A protein surface that mixes acidic side chains with exposed hydrophobic ones poses a double problem: a binder must cover the greasy patches while giving each buried carboxylate a partner in place of water. The target here, a bacterial DUF6881 domain-containing protein, presents such a surface, mostly on loops, to an antibody Fv. All structures and binding outcomes below come from computation rather than measurement.

Target sequence: MRYLKTHWHHDHPDEPVLIYSEIDADRAETRKVEVYRDGRHDWADERESTGSTFLAEVDMPDDEEFAAIAADPEFSPEWIERAEFEQAWAKARER

Starting Fv: VH: QVQLVQSGAEVKKPGASVKVSCKAFGYTSTFDIVHWVRQAPGQGLEWVGWIVLILGSTNYAQKFQGRVTMTRDTSISTAYMELSRLRSDDTAVYYCARRHPPIRGSVIWGQGTMVTVSS VL: DIQMTQSPSSVSASVGDRVTIACRASESVVKALNWYQQRPGKAPQLLIYAASFLGSGVPSRFSGSGSGTDFTLTINSLQPEDFATYYCQQLQYRSTTFGGGTKLEIK

Structure prediction before any mutation:
């Protein structure tokens, strides 16, 4: 498992600004958290989702793709540890 | 607004290959996904595959595995689909559909390319 | 492969009617489901994404619902420009499929 945190830099009021992804060995996204400008958290896994969030239909980035994403000013990607992902996941599931 | 312009109609014989292009005009991202979708006359939409433009990773429908190749040239904002060993039942309009993954409602379609395969 | 079954295959209705179109998946797609409109001789256009969210510029008379395996597209107060064929599409990881389509004809 690898864990990706992506800041998405944009001015859209209704699109997420932070995206957390859990990525398996086949590069499938298996869990996702999207954090919106107003602080709303939506999430998805293989069984359920909230809001408009759903898991990627394409492969998640490898290290080479990560470097290309990091070079684009629209995004600020970061490989993170599981603990940071689990904090975002737990927060998204709180009510 | 992004517009997708596809290459012109093609007439091919069985056993030949065809390569369809899909060029984007306007603001684009190299992280976009291009789906290729075909539609035989009077029939529904059939997914052919996708390509992720940044490094060219692909996934093809099982039906087309071994006959289709999807590529891109990001320097000219163009995606390609090549279908080989053509048969008459490959006659269809071939569409490209481009989406920007962070924006889930961002799907734009090309005008379609008619490919006719006949003896 | 995940099979998508649309029903009905065609429907006739009058302007002002409410129309509902169904899409069923052979296994759960959660909410990774889009709806498209294709007018005769035109490319498809996005109507609904993530089962229930309107695409940009789509009139509010269109709505989508469902999750898992059963989904519906509803058109309230049908307009003449809604004469088209409607397709659902599921977008699971490395598994993308379309439904067979529903042709909407205006009486």
């Amino acid at each position: 498992m690898r864990y990706l945190k992506t800041h998405w830099h944009h001015d859209h009021p209704d699109e997420p600004v932070l995206i957390y992804s859990e990525i398996d060995a086949d590069r499938a996204e298996t869990r996702k958290v999207e954090v919106y400008r107003d602080g709303r958290h939506d999430w998805a896994d293989e069984r359920e989702s909230t809001g408009s969030t759903f898991l990627a239909e394409v492969d998640m980035p490898d290290d080479e793709e990560f470097a290309a994403i990091a070079a684009d000013p629209e995004f600020s990607p970061e490989w993170i540890e599981r603990a940071e992902f689990e904090q975002a996941w737990a927060k998204a599931r709180e009510r | 607004q992004v517009q997708l312009v596809q290459s012109g109609a093609e007439v091919k014989k069985p056993g030949a290959s065809v390569k369809v292009s899909c060029k984007a005009f306007g603001y684009t991202s190299t992280f976009d996904i291009v789906h290729w979708v075909r539609q035989a006359p009077g029939q529904g939409l059939e997914w052919v595959g996708w390509i992720v433009l940044i490094l060219g990773s692909t996934n093809y429908a099982q039906k087309f595995q071994g006959r289709v190749t999807m590529t891109r040239d990001t320097s000219i904002s163009t995606a390609y689909m090549e279908l080989s060993r053509l048969r008459s039942d490959d006659t269809a309009v071939y569409y490209c559909a481009r989406r920007h993954p962070p924006i889930r409602g961002s799907v734009i379609w090309g005008q379609g390319t008619m490919v006719t395969v006949s003896s | 492969d995940i099979q998508m079954t649309q029903s009905p295959s065609s429907v006739s209705a009058s302007v002002g009617d409410r129309v509902t179109i169904a899409c069923r998946a052979s296994e759960s797609v959660v909410k990774a489901l889009n709806w498209y409109q294709q007018r005769p001789g035109k490319a498809p256009q996005l109507l609904i994404y993530a089962a229930s969210f309107l695409g940009s510029g789509v009139p509010s008379r269109f709505s989508g619902s469902g999750s898992g395996t059963d989904f519906t597209l509803t058109i309230n107060s049908l307009q003449p420009e809604d004469f088209a064929t409607y397709y659902c599409q599921q977008l699971q990881y490395r598994s993308t499929t379309f439904g067979g389509g529903t042709k909407l004809e205006i009486k």

Binder residues are labelled HC (heavy chain) or LC (light chain), and unlabelled residues belong to the target. Numbering is sequential along each chain.

In the starting design, our first running best, target Glu57 makes a salt bridge with HC Arg99 and a hydrogen bond with HC His35, while its backbone bonds to HC Trp50 and LC Arg94. Asp59 pairs with LC Tyr93 and LC Arg94, and Glu34 with HC Arg104. Nonpolar contacts cover Trp8, Phe54, Val58 and Phe75.

Candidate 1 changes HC isoleucine 33 to tryptophan, HC arginine 104 to leucine, LC valine 30 to lysine and LC tyrosine 93 to isoleucine. Predicted recognition of the target is far poorer. No reliable placement emerges, so the new contacts are unknown. Leucine cannot reproduce the salt bridge to Glu34, nor isoleucine the hydrogen bond to Asp59, which may contribute.

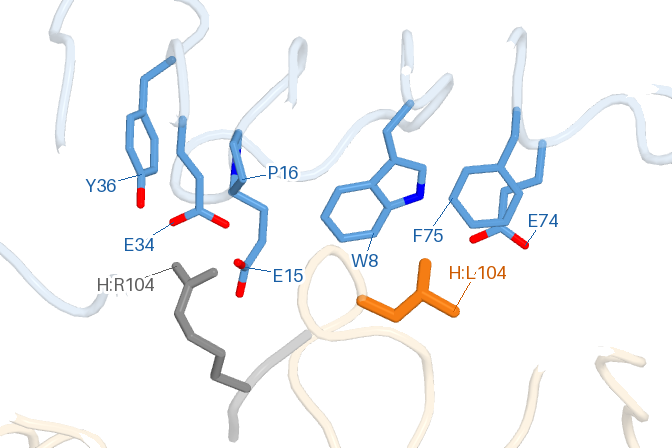
HC arginine 104 to leucine, overlaid on the earlier pose near Glu34 and Tyr36, with the old side chain gray, the new orange and target residues blue. These views use one predicted model apiece and draw its polar contacts as dashes; only those that persist from model to model count as bonds in the text.

Candidate 2 changes HC arginine 99 to glycine and LC tyrosine 93 to arginine. Its engagement with the target is expected to fade. LC Arg93 keeps the bond to the Asp26 backbone and forms a salt bridge with Asp59, but glycine gives up the bridge to Glu57, probably the costlier change.

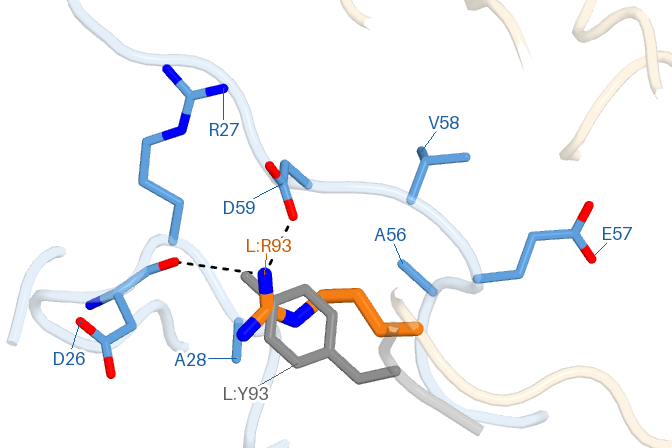
LC tyrosine 93 to arginine, near Asp26, Glu57 and Asp59.

Candidate 3 changes LC valine 30 to histidine and LC leucine 91 to tyrosine. Predicted affinity is severely compromised. Histidine trades packing on Glu48 and Ser49 for backbone bonds at Glu46 and Arg47. Tyrosine meets Phe54 instead of Glu57, while LC Ala32 and LC Ala50 lose Phe54, suggesting that the ring displaces its neighbours.

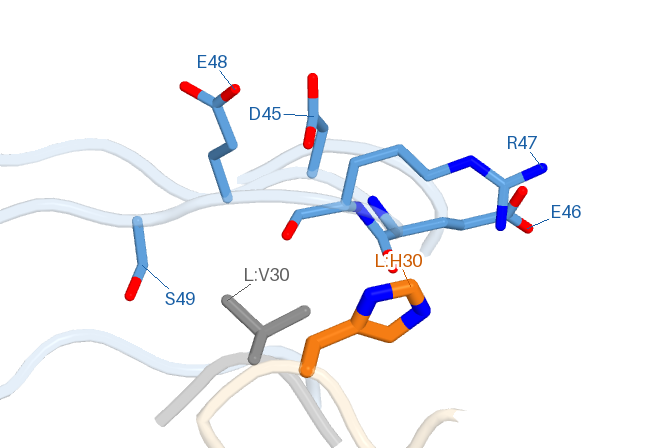
LC valine 30 to histidine, beside the loop from Asp45 to Ser49.

Candidate 4 changes HC arginine 99 to threonine, LC valine 30 to glutamine, LC alanine 50 to tyrosine and LC tyrosine 93 to histidine. The short version: much worse predicted binding. The complex is too uncertain to read, although threonine cannot supply the charge that arginine offers Glu57.

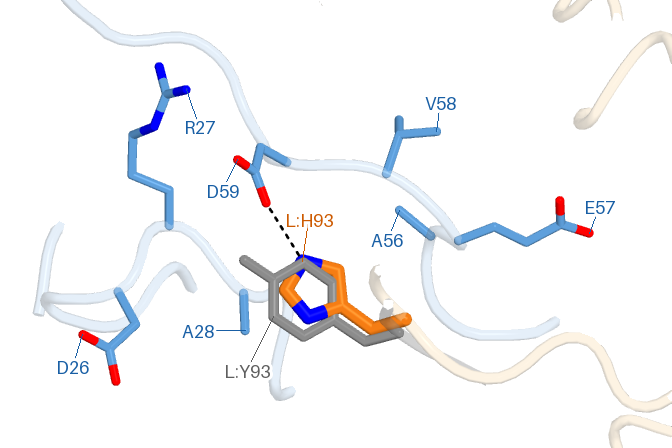
LC tyrosine 93 to histidine, with Asp26, Ala28 and Asp59.

Candidate 5 changes LC alanine 32 to leucine and LC glutamine 92 to arginine. Modelled recognition is poorer. Leucine rests on Phe54 as alanine does, and arginine only grazes Glu46 where glutamine grazes Glu57. The added bulk seems to buy little, and LC Ala50 loses its contact with Phe54.

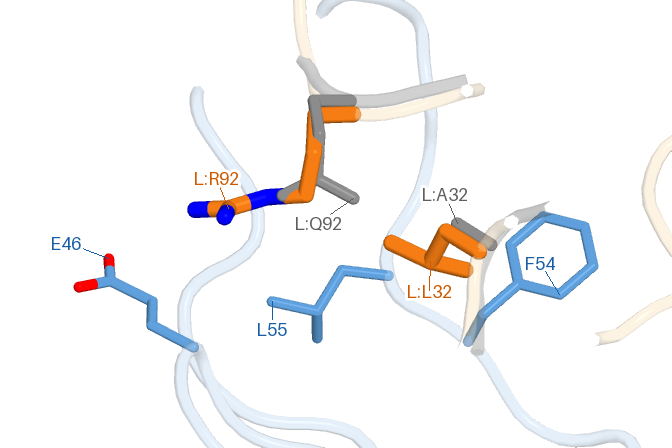
LC alanine 32 to leucine and LC glutamine 92 to arginine, near Glu46 and Phe54.

Candidate 6 changes HC histidine 35 to tyrosine, HC isoleucine 54 to phenylalanine, LC alanine 32 to isoleucine and LC tyrosine 93 to lysine. Engagement is predicted to fade sharply. The first three replacements keep their partners, but lysine holds none of tyrosine's contacts with Asp26, Ala28, Val58 and Asp59. Positive charge alone apparently does not secure this spot.

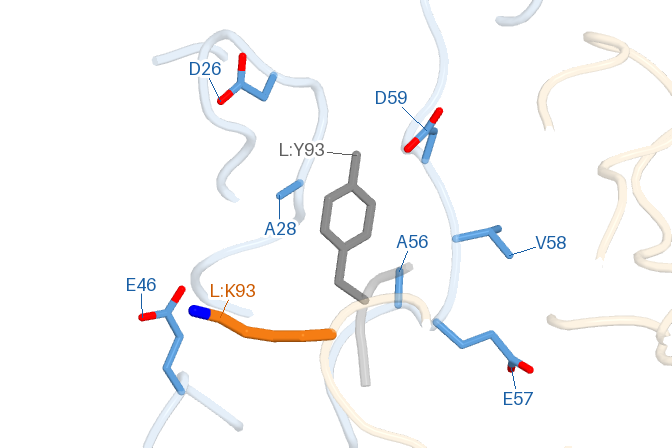
LC tyrosine 93 to lysine, with Asp26, Val58 and Asp59.

Candidate 7 changes LC valine 30 to tyrosine and LC leucine 91 to histidine. Computed affinity is compromised. Tyrosine lies against Glu46 and Arg47, leaving Glu48 and Ser49. Histidine touches Phe54 instead of Glu57, and LC Ala32 loses Phe54, again suggesting that a ring fits awkwardly here.

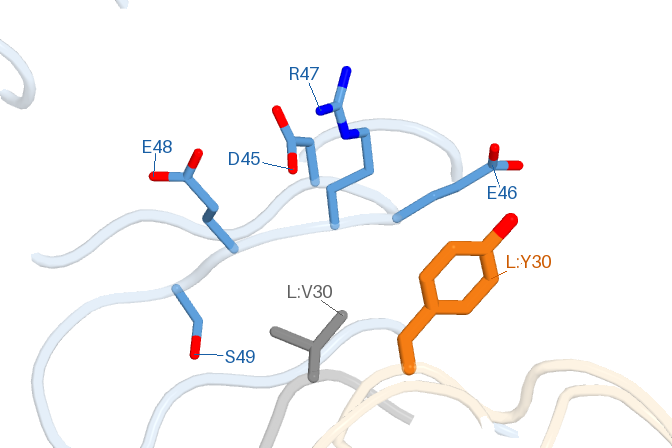
LC valine 30 to tyrosine, beside Glu46, Arg47 and Ser49.

Candidate 8 changes HC isoleucine 33 to valine, HC valine 52 to tyrosine, LC glutamine 92 to tyrosine and LC tyrosine 93 to aspartate. In short, expect worse binding. Both HC replacements still touch Val58, and LC Tyr92 gains a bond to the Glu46 backbone. LC Asp93, however, loses the old tyrosine's contacts, plausibly repelled by Asp59, and HC His35 releases Glu57.

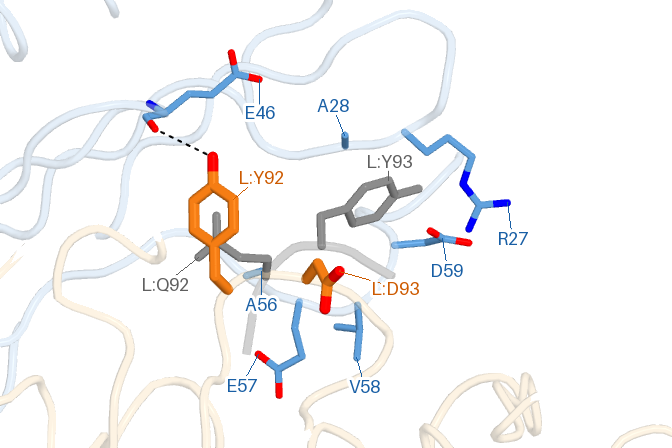
LC tyrosine 93 to aspartate and LC glutamine 92 to tyrosine, with Glu46, Glu57 and Asp59.

Candidate 9 changes HC valine 52 to tryptophan and LC leucine 91 to proline. Predicted recognition is far poorer. Tryptophan keeps the Val58 contact, and proline meets Phe54 rather than Glu57. These contacts do not explain so large a drop, though proline may distort its loop.

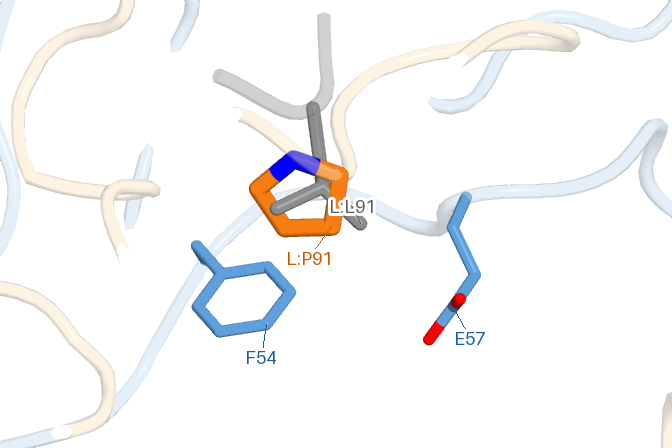
LC leucine 91 to proline, with Phe54 and Glu57.

Candidate 10 changes HC arginine 99 to tyrosine, HC histidine 100 to tryptophan, LC lysine 31 to asparagine and LC tyrosine 93 to leucine. Modelled engagement falls steeply. Asparagine bonds to Ser49 and the Gly51 and Thr53 backbones, but the other replacements surrender the Glu57 salt bridge, contacts with Glu74 and Phe75, and tyrosine's bonds to Asp26 and Asp59. Those losses presumably dominate.

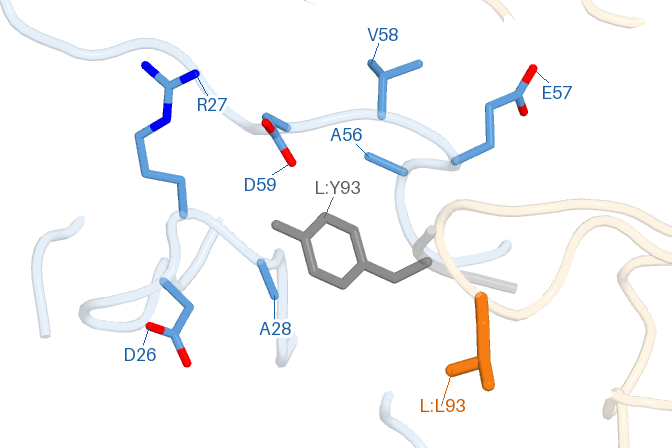
LC tyrosine 93 to leucine, with Asp26, Ala28 and Asp59.

Candidate 11 changes HC isoleucine 54 to arginine and LC valine 30 to aspartate. Predicted affinity is compromised. Aspartate stays on Arg47 and Glu48 and bonds to Ser49. Arginine merely brushes Ala68, whereas isoleucine sits against Glu65 and Ala68, so lost packing may be the cost.

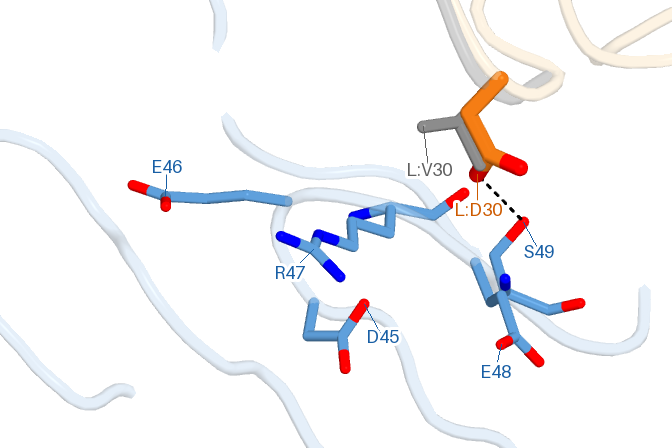
LC valine 30 to aspartate, beside Arg47, Glu48 and Ser49.

Candidate 12 changes HC arginine 104 to histidine and LC lysine 31 to threonine. Predicted recognition is better, and both replacements enter the running best. Histidine leaves Ser52 but keeps Phe54, and holds Glu34 by a hydrogen bond, suggesting that this carboxylate does not require a salt bridge. Threonine bonds to the side chain of Ser49 rather than its backbone, and HC Tyr27 gains a bond to Glu74. Neither replacement can be credited alone.

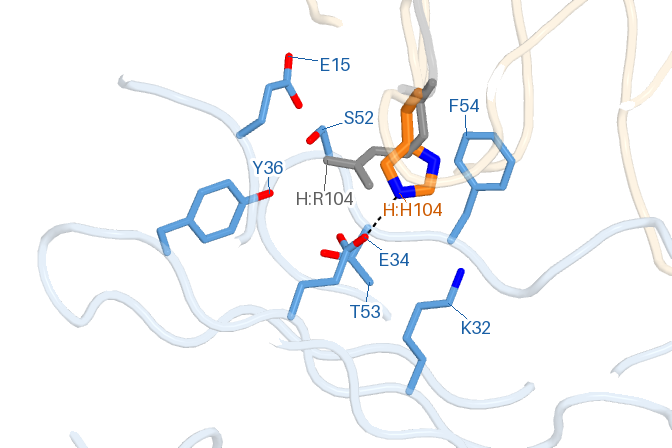
HC arginine 104 to histidine, with Glu34, Ser52 and Phe54.

Candidate 13 changes HC histidine 100 to tyrosine, HC histidine 104 to leucine, LC tyrosine 93 to methionine and LC arginine 94 to asparagine. Engagement is expected to fall far below the new running best. No dependable arrangement is found, but disturbing the polar partners of Glu74, Glu34 and Asp59 together is a plausible cause.

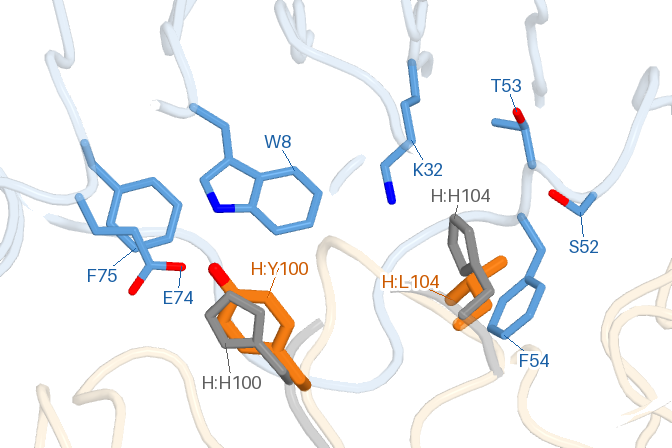
HC histidine 104 to leucine and HC histidine 100 to tyrosine, overlaid on the earlier pose near Phe54, Glu74 and Phe75.

Candidate 14 changes HC isoleucine 103 to arginine and HC histidine 104 to tyrosine. Computed affinity is improved, making this the running best. Arginine keeps Trp8, reaches His12 and adds a salt bridge with Glu15. Tyrosine retains the Glu34 bond, adds bonds to Lys32 and the Phe54 backbone, and lies along Ser52, Thr53 and Phe54. A hydroxyl-tipped ring seems well suited to this mixed patch, although either replacement could drive the gain.

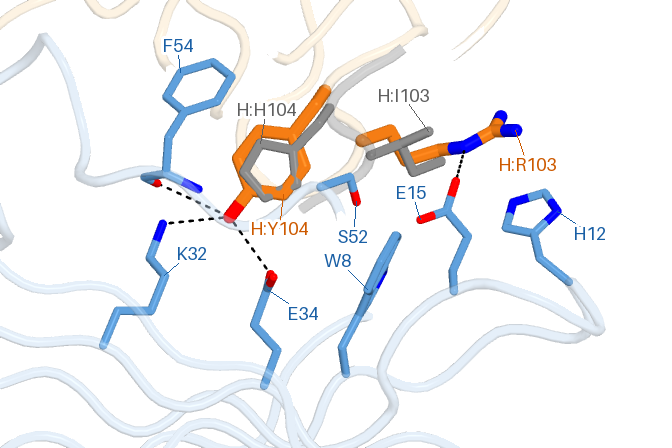
HC histidine 104 to tyrosine and HC isoleucine 103 to arginine, with Glu15, Lys32, Glu34 and Phe54.

Candidate 15 changes LC alanine 50 to asparagine and LC leucine 91 to histidine. Predicted affinity is severely compromised. Asparagine exchanges packing on Ser52 and Phe54 for a bond to the Ser52 backbone, histidine meets Phe54 instead of Glu57, and HC Trp50 loses Glu57. Polar groups may be poor company for the Phe54 ring.

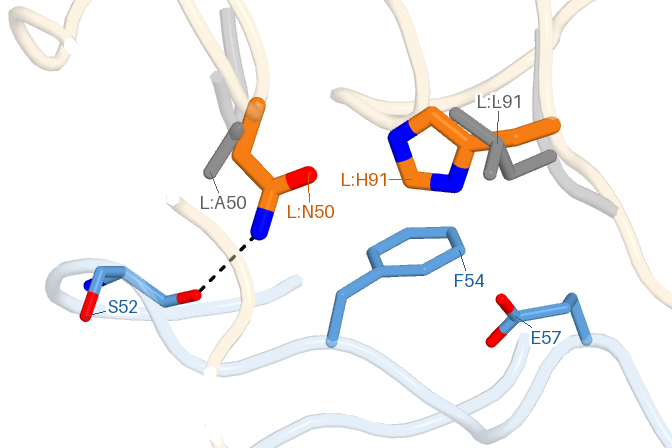
LC alanine 50 to asparagine and LC leucine 91 to histidine, with Ser52, Phe54 and Glu57.

Candidate 16 changes HC proline 102 to valine, HC arginine 103 to isoleucine, LC tyrosine 93 to arginine and LC threonine 96 to serine. The short version: better predicted binding, and all four are kept. Valine extends proline's contacts with Trp8 and Phe75 to Pro16 and Ile19. LC Arg93 keeps the Asp26 bond and forms a salt bridge with Asp59. Isoleucine gives up the Glu15 bridge, and serine loses a faint touch on Glu57. Credit cannot be divided, but the presence of LC Arg93 here supports suspecting the glycine in candidate 2.

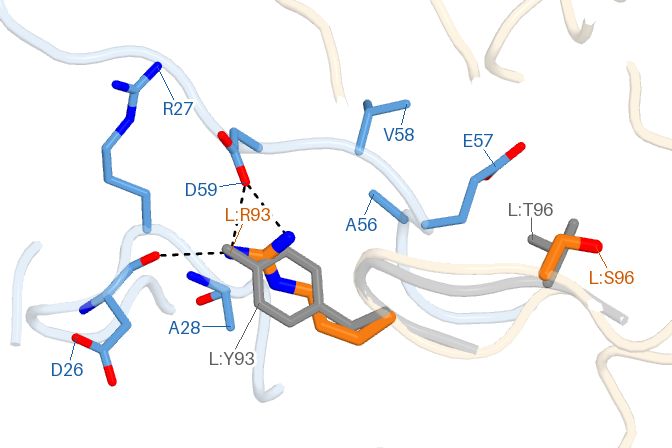
LC tyrosine 93 to arginine and LC threonine 96 to serine, with Asp26, Glu57 and Asp59.

Candidate 16 is the best overall, with far better predicted binding than the start. It carries the new residues HC Val102, HC Tyr104, LC Thr31, LC Arg93 and LC Ser96.

Final Fv: VH: QVQLVQSGAEVKKPGASVKVSCKAFGYTSTFDIVHWVRQAPGQGLEWVGWIVLILGSTNYAQKFQGRVTMTRDTSISTAYMELSRLRSDDTAVYYCARRHPVIYGSVIWGQGTMVTVSS VL: DIQMTQSPSSVSASVGDRVTIACRASESVVTALNWYQQRPGKAPQLLIYAASFLGSGVPSRFSGSGSGTDFTLTINSLQPEDFATYYCQQLQRRSSTFGGGTKLEIK

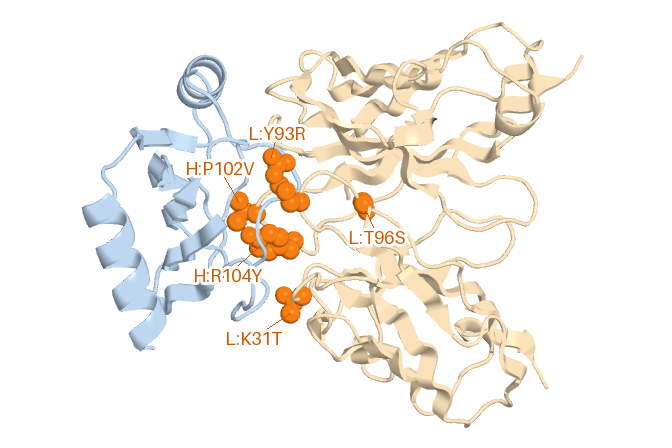
The final complex, with the target pale blue, the binder pale orange and side chains that differ from the start as orange spheres.

Since replacements always come in groups, preferences at single positions are inferences. The predictions favor well-placed partners for the central carboxylates: HC Arg99 and HC His35 for Glu57, LC Arg93 and LC Arg94 for Asp59, and HC His100 for Glu74. Tyrosine also serves at LC 93, where it shares arginine's reach to both Asp26 and Asp59. At HC 104 they favor a hydrogen-bonding ring spanning Glu34 and Phe54, and at LC 31 a small hydroxyl side chain for Ser49.

For the hydrophobic patches, they favor aliphatic side chains: HC Val102 and HC Ile103 over Trp8, HC Ile33 and HC Val52 on Val58, and LC Ala32, LC Ala50 and LC Leu91 around Phe54. They disfavor enlarging those alanines, putting rings at LC 91 or HC 52, and replacing LC Val30 or HC Ile54. They also disfavor stripping partners from Glu57, Asp59 or Glu34, and adding positive charges that find no carboxylate to pair with.